The target is large ribosomal subunit protein uL16c from Barbarea verna: MLSPKRTRFRKQHRGRLKGISSRGNRICFGRYALQTLEPAWITSRQIEAGRRAMTRNVRRGGKIWVRIFPDKPVTVRPAETRMGSGKGSPEYWVAVVKPGKILYEMGGVPENIARKAISIAASKMPIKTQFIISE

The starting binder is a nanobody (VHH) of 114 residues: QVQLVESGGGLVQAEGSLRLSCLVSGDYFDNAAMGWYRQAPGKQREFVARIYAKGSTDYADSVRGRFTISKDNSKKTLYLQMGSLQPEDTAVYYCRLNFDSDYWGQGTQVTVSS

The two are predicted to dock like this:
Amino acid sequence: MLSPKRTRFRKQHRGRLKGISSRGNRICFGRYALQTLEPAWITSRQIEAGRRAMTRNVRRGGKIWVRIFPDKPVTVRPAETRMGSGKGSPEYWVAVVKPGKILYEMGGVPENIARKAISIAASKMPIKTQFIISE
Amino acid sequence: QVQLVESGGGLVQAEGSLRLSCLVSGDYFDNAAMGWYRQAPGKQREFVARIYAKGSTDYADSVRGRFTISKDNSKKTLYLQMGSLQPEDTAVYYCRLNFDSDYWGQGTQVTVSS
């Protein structure tokens, strides 16, 4: 670990800036990724389920990056409580994604482990996704 | 809470057809991937078909062209239309909804006689 503050700032200069500015459709941090093939609202619970699946399958040397954040609140009003209770609070949070968006990245593990971990994370998603490898 | 109730299983002759239904209770039907899995006696549960929230589908190679997965959002029901059934399709069929965790139905038995 060459971790003076300057090397940590590398994340801010290259990885984070590229991830933020690149529309999120390219691998920026790891060797392997999960990419969307369809548009969706992906809930915070779905995102966490995918992250946990990957964490359970990564070894001590592996790293996971979550490339989306559920920043959009969604209000749900059940029909039977409409008018009567009148609650407009957010029920859950979602990340809005377009086709091609990178959801997760993984590095520091062999391909067979990454493919398995990412396939389990893919099973938590509401849309078609694909496993991709950095060039 | 999410609950899944399968129905439509039964005994059918080879080359016959059967339609499975899965009634889903809860709010997440429209924004979840859903699917059918099956487990034959002494075997592991295996994937059969999946439908995503936007309507795209995946099938296991063993059922492609014979089975059709669909859903009706207004009825909150997932379907599996099974055609050209063979004895090797005999299994307990399970409905699955994947949202923030895996939700499974109780299973419905499908038996295909020769």

The site combines the target's E38 to A49, running from a loop through a strand into a helix, with its S123 to K128, where another helix gives way to a loop. R45, K124 and K128 lend it positive charge, and P126 and I127 offer nonpolar surface. Numbering is sequential along each chain and follows no antibody scheme. All structures and changes in binding described here are computed, not measured in the lab.

The F99Y variant should bind the target more tightly than the starting design, according to the prediction. In CDR3, F99 rests against the target's T43 and Q46. Tyrosine keeps this packing, extends it to R45 and adds a hydrogen bond to T43, so its hydroxyl probably suits the polar surroundings. This variant becomes the running best.

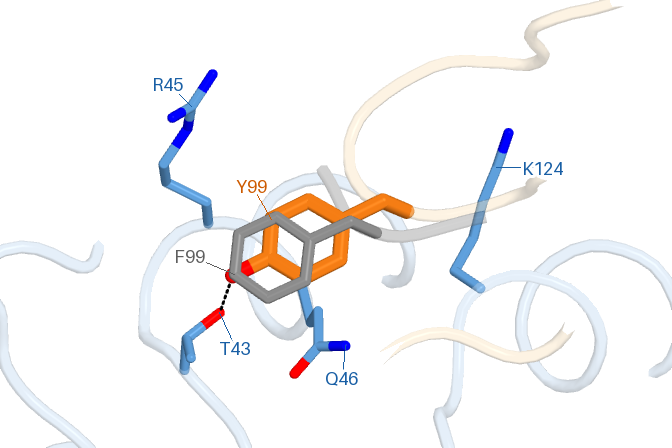
F99Y near the target's T43, R45, Q46 and K124, with the old side chain gray, the new one orange and target residues blue. Here and below, any dashes link polar atoms that lie close in one sampled model; the text goes by what most predictions agree on, which may be fewer bonds.

In silico, Y52G/D58S should greatly lower affinity. In CDR2, Y52 lies across the target's P126, I127 and K128, while D58 forms a salt bridge with K128. The swaps remove both ring and charge, and the variant has no reliable pose in which to tell their effects apart.

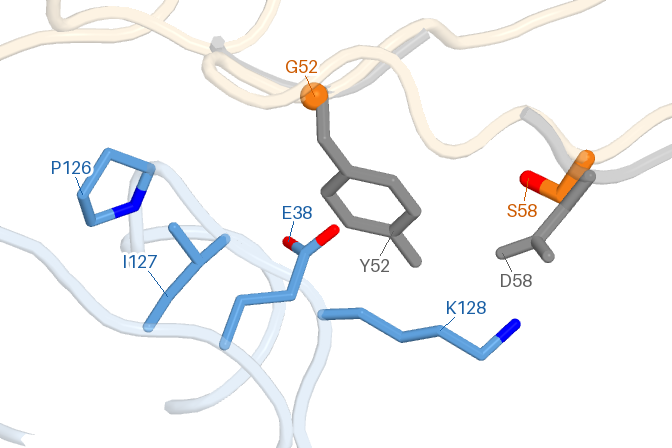
Y52G/D58S with the target's E38, P126, I127 and K128.

Introduced into the binder, Y28W/N98D gives a predicted affinity that is severely compromised. Y28 in CDR1 touches and hydrogen-bonds to the target's R45, whereas tryptophan finds no lasting contact. In CDR3, D98 bonds to the backbone of the target's K124, where N98 used that of S123. The binder's Y99 also loses its bond to the target's T43. Neither swap can be blamed alone.

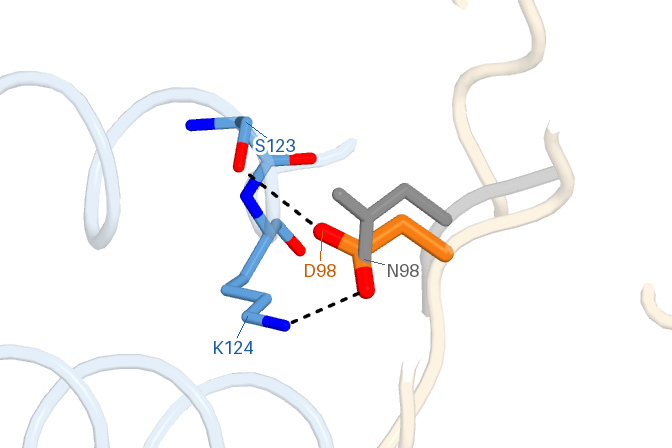
N98D with the target's S123 and K124.

It seems that Y99K, when placed in the running best, is highly unfavorable to predicted binding. Lysine makes only a backbone hydrogen bond to the target's Q46, giving up the ring's packing and the bond to T43. The binder's neighboring D100 loses its salt bridge to the target's R45. A flexible cation is probably a poor substitute for a ring beside that arginine.

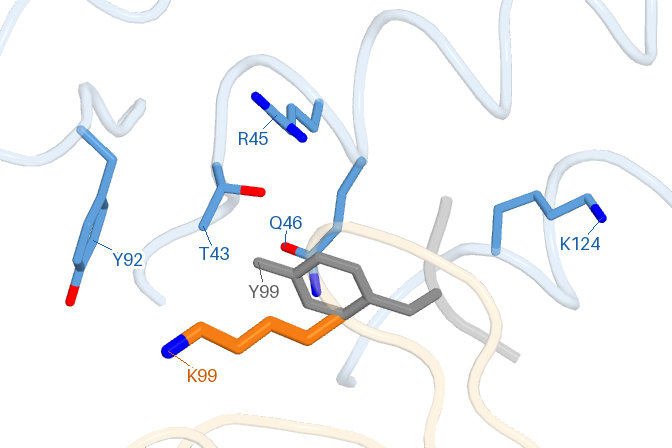
Y99K with the target's T43, R45, Q46, Y92 and K124.

For A33M/S101A, the model indicates impaired binding. A33 in CDR1 only grazes the target's M125 and P126, and methionine reaches S123. Position 101 in CDR3 makes no stable contact either way. The contacts do not explain the loss, though the larger side chain may be hard to accommodate.

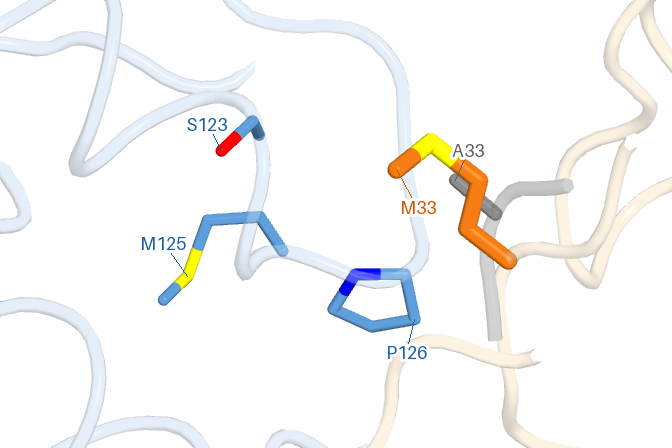
A33M with the target's S123, M125 and P126.

The A53S variant is expected to bind about as well as the running best. A53 in CDR2 sits against the target's P126, and their backbones share a hydrogen bond. Serine keeps both contacts and adds another bond to that backbone, which may merely repay the cost of taking its hydroxyl out of water. Alanine stays.

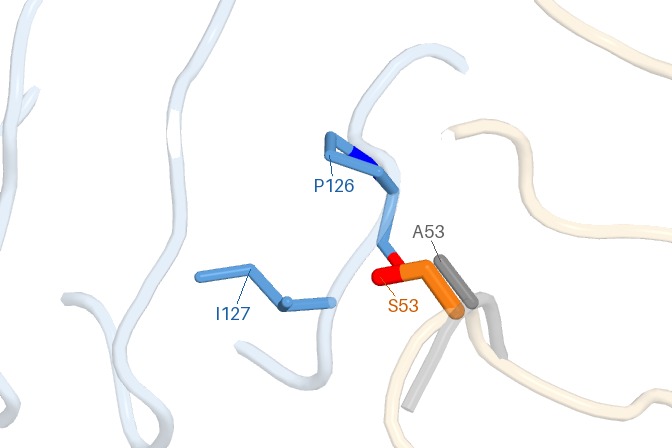
A53S with the target's P126 and I127.

In silico, N98Q should raise affinity. Both amides hydrogen-bond to the backbone of the target's S123, but glutamine also packs against that residue. Its extra methylene seems to improve the fit while preserving the polar contact. The running best now carries F99Y/N98Q.

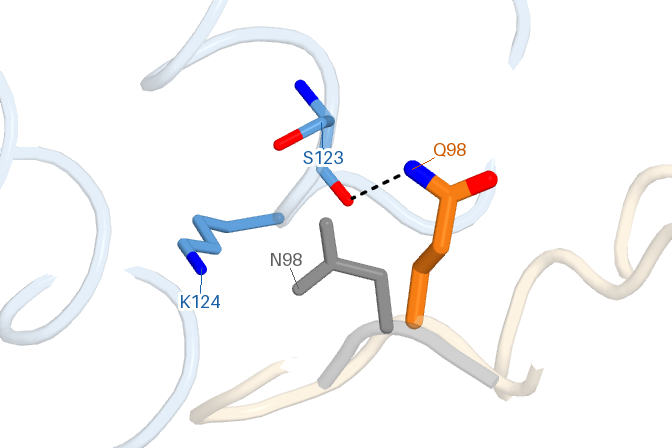
N98Q with the target's S123 and K124.

Introduced into CDR3, D100P leaves the modelled affinity badly compromised. Proline still touches the target's R45 but cannot replace aspartate's salt bridge to it. The lost charge pair is the likely cause, although proline may also constrain the loop.

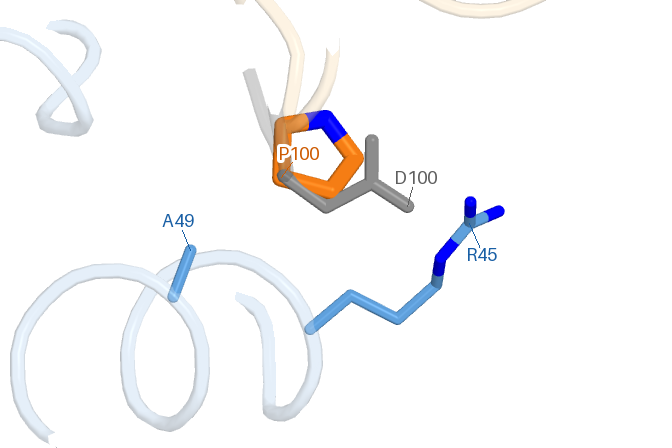
D100P with the target's R45 and A49.

Placed in the running best, Y52M appears strongly unfavorable to computed binding. Methionine meets the same target residues as tyrosine, P126, I127 and K128. However, the binder's D58 loses its salt bridge, and its N31 loses a hydrogen bond to the backbone of the target's W41. The rigid ring may hold the binder in an alignment that a flexible chain cannot maintain.

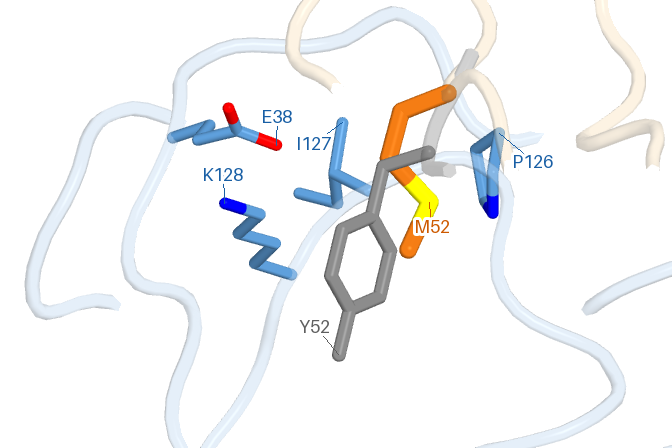
Y52M with the target's E38, P126, I127 and K128.

The model's output for D58L is greatly impaired binding. The salt bridge to the target's K128 disappears, and leucine makes no persistent contact in its place. The binder's Y99 also stops packing against the target's T43. Since leucine is not much larger than aspartate, the result points to the charge.

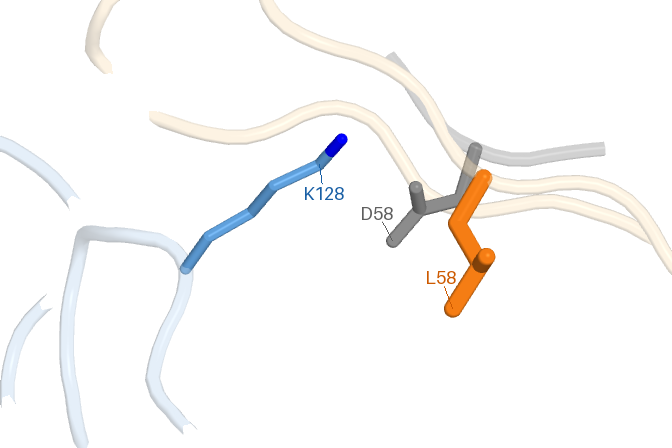
D58L with the target's K128.

The K54G/Q98N variant is predicted to bind less tightly than the running best. Glycine in CDR2 gives up K54's contact with the target's P39. Asparagine gains a second hydrogen bond to the target's S123 but no longer packs there. This agrees with the earlier preference for glutamine, though either swap may contribute.

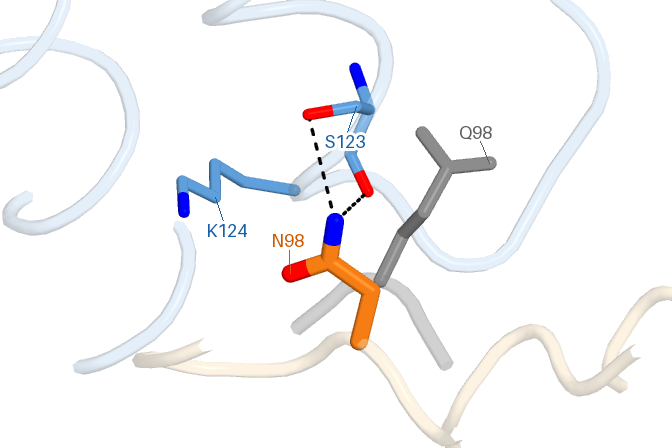
Q98N with the target's S123 and K124.

In silico, N31I should sharply lower affinity. N31 in CDR1 bonds through its side chain to the backbone of the target's W41, and through its own backbone to the target's Q46. Isoleucine keeps only the latter, probably leaving a polar group on the target's strand without a partner.

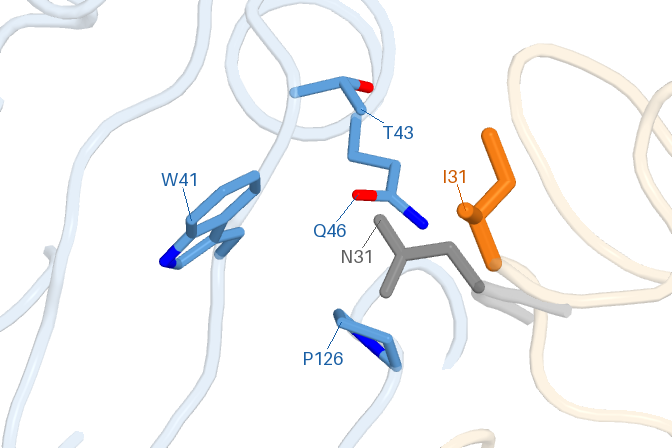
N31I with the target's W41, T43, Q46 and P126.

Introduced into CDR3, R96L/S101R gives a predicted affinity that is improved. R96 only brushes the target's S123, leucine has no regular contact, and position 101 skims the target's K124 before and after. The binder's Q98 even loses its hydrogen bond to S123, so direct contacts do not explain the gain. Relief of repulsion is possible, since R96 lies near K124 in some earlier poses, but neither swap is tested alone. Both join the running best.

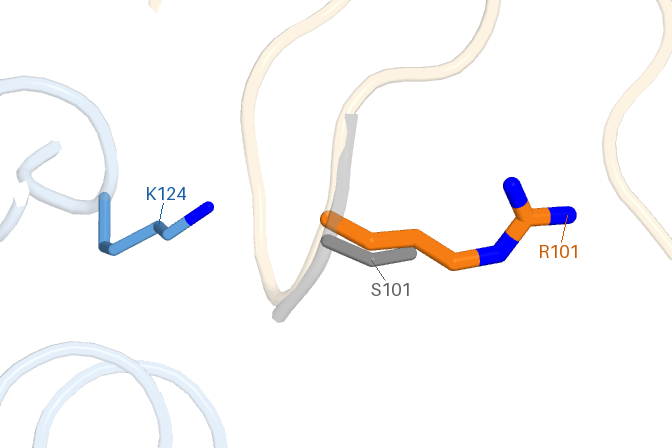
S101R with the target's K124.

It seems that Y28F, when placed in the running best, is of little consequence for predicted binding. Phenylalanine trades tyrosine's hydrogen bond to the target's R45 for packing against it, and the two appear to be of similar worth. Tyrosine is retained.

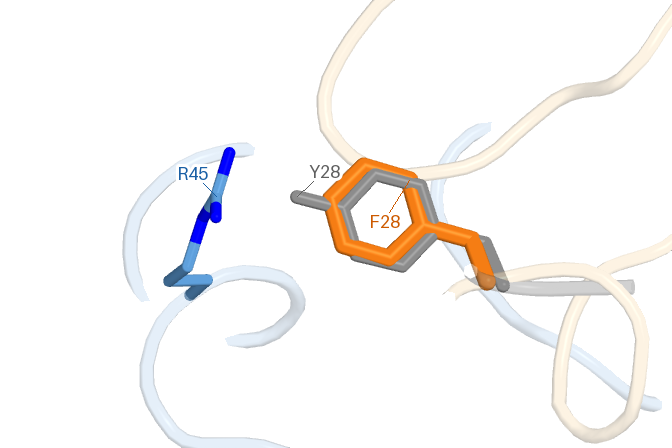
Y28F with the target's R45.

For A33P, the model returns severely impaired binding. Alanine's contact with the target's M125 and P126 is marginal, and the proline variant cannot be placed with confidence. Proline restricts the backbone and removes its amide hydrogen, so it may distort the end of CDR1.

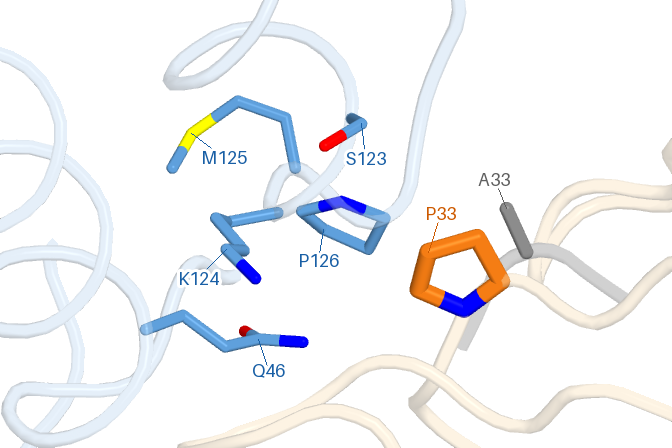
A33P with the target's Q46 and S123 to P126.

The S56R/Q98Y variant is expected to bind far less tightly than the running best. S56 in CDR2 hydrogen-bonds to the target's E38 and touches K128. Arginine lies against both but forms neither that bond nor a salt bridge. Y98 packs against the target's S123 as glutamine does, and the binder's D102 gains a salt bridge to the target's K124. The lost bond, or added bulk at either position, may outweigh that gain.

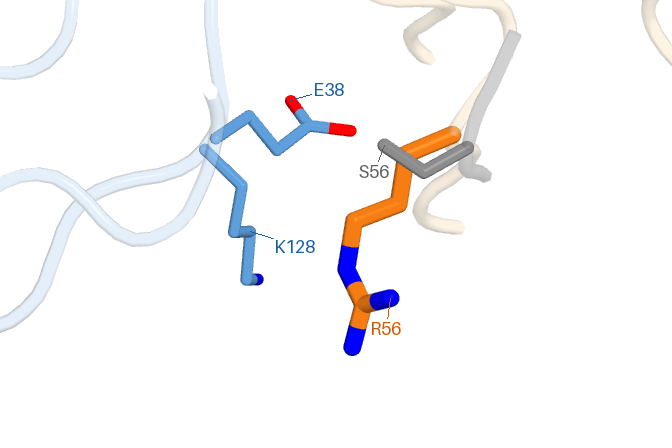
S56R with the target's E38 and K128.

In silico, Y52L should lower affinity steeply. Tyrosine spans the target's P126 to K128, whereas the leucine variant yields no trustworthy pose. Together with the methionine result, this suggests that hydrophobicity alone is not enough here.

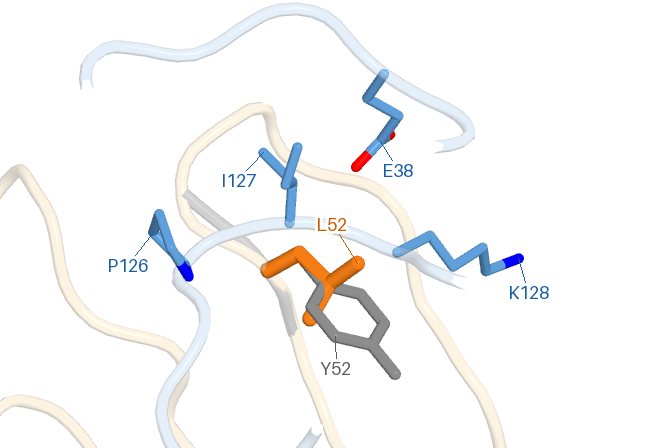
Y52L, laid onto the earlier design's pose, with the target's E38, P126, I127 and K128.

The best design overall carries R96L/N98Q/F99Y/S101R, has a confidently modelled interface and is predicted to bind far better than the start: QVQLVESGGGLVQAEGSLRLSCLVSGDYFDNAAMGWYRQAPGKQREFVARIYAKGSTDYADSVRGRFTISKDNSKKTLYLQMGSLQPEDTAVYYCLLQYDRDYWGQGTQVTVSS

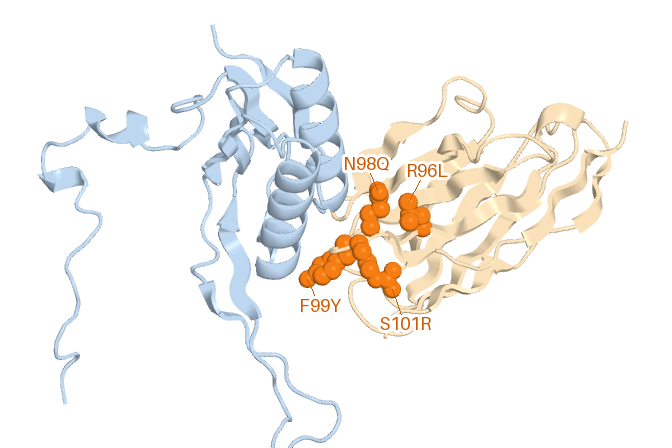
The final complex, with the target pale blue, the binder pale orange and side chains that differ from the start as orange spheres.

The predictions favor a binder that meets each stretch of this site with an aromatic ring and a carboxylate. On one side, Y52 covers the target's P126 to K128 while D58 pairs with K128. On the other, Y99 engages the target's T43 and Q46 while D100 pairs with R45. Amides suit two further binder positions, with N31 bonding to the backbone of the target's W41 and Q98 resting against its S123. L96 and R101 are favored as a pair, for uncertain reasons.

The binder tolerates phenylalanine at 28 and serine at 53 with no predicted gain. The predictions argue against aliphatic replacements at 31, 52 or 58, lysine at 99, and proline at 33 or 100. Larger side chains at 28, 33 and 56, or tyrosine at 98, also call for caution, although that evidence comes only from paired swaps.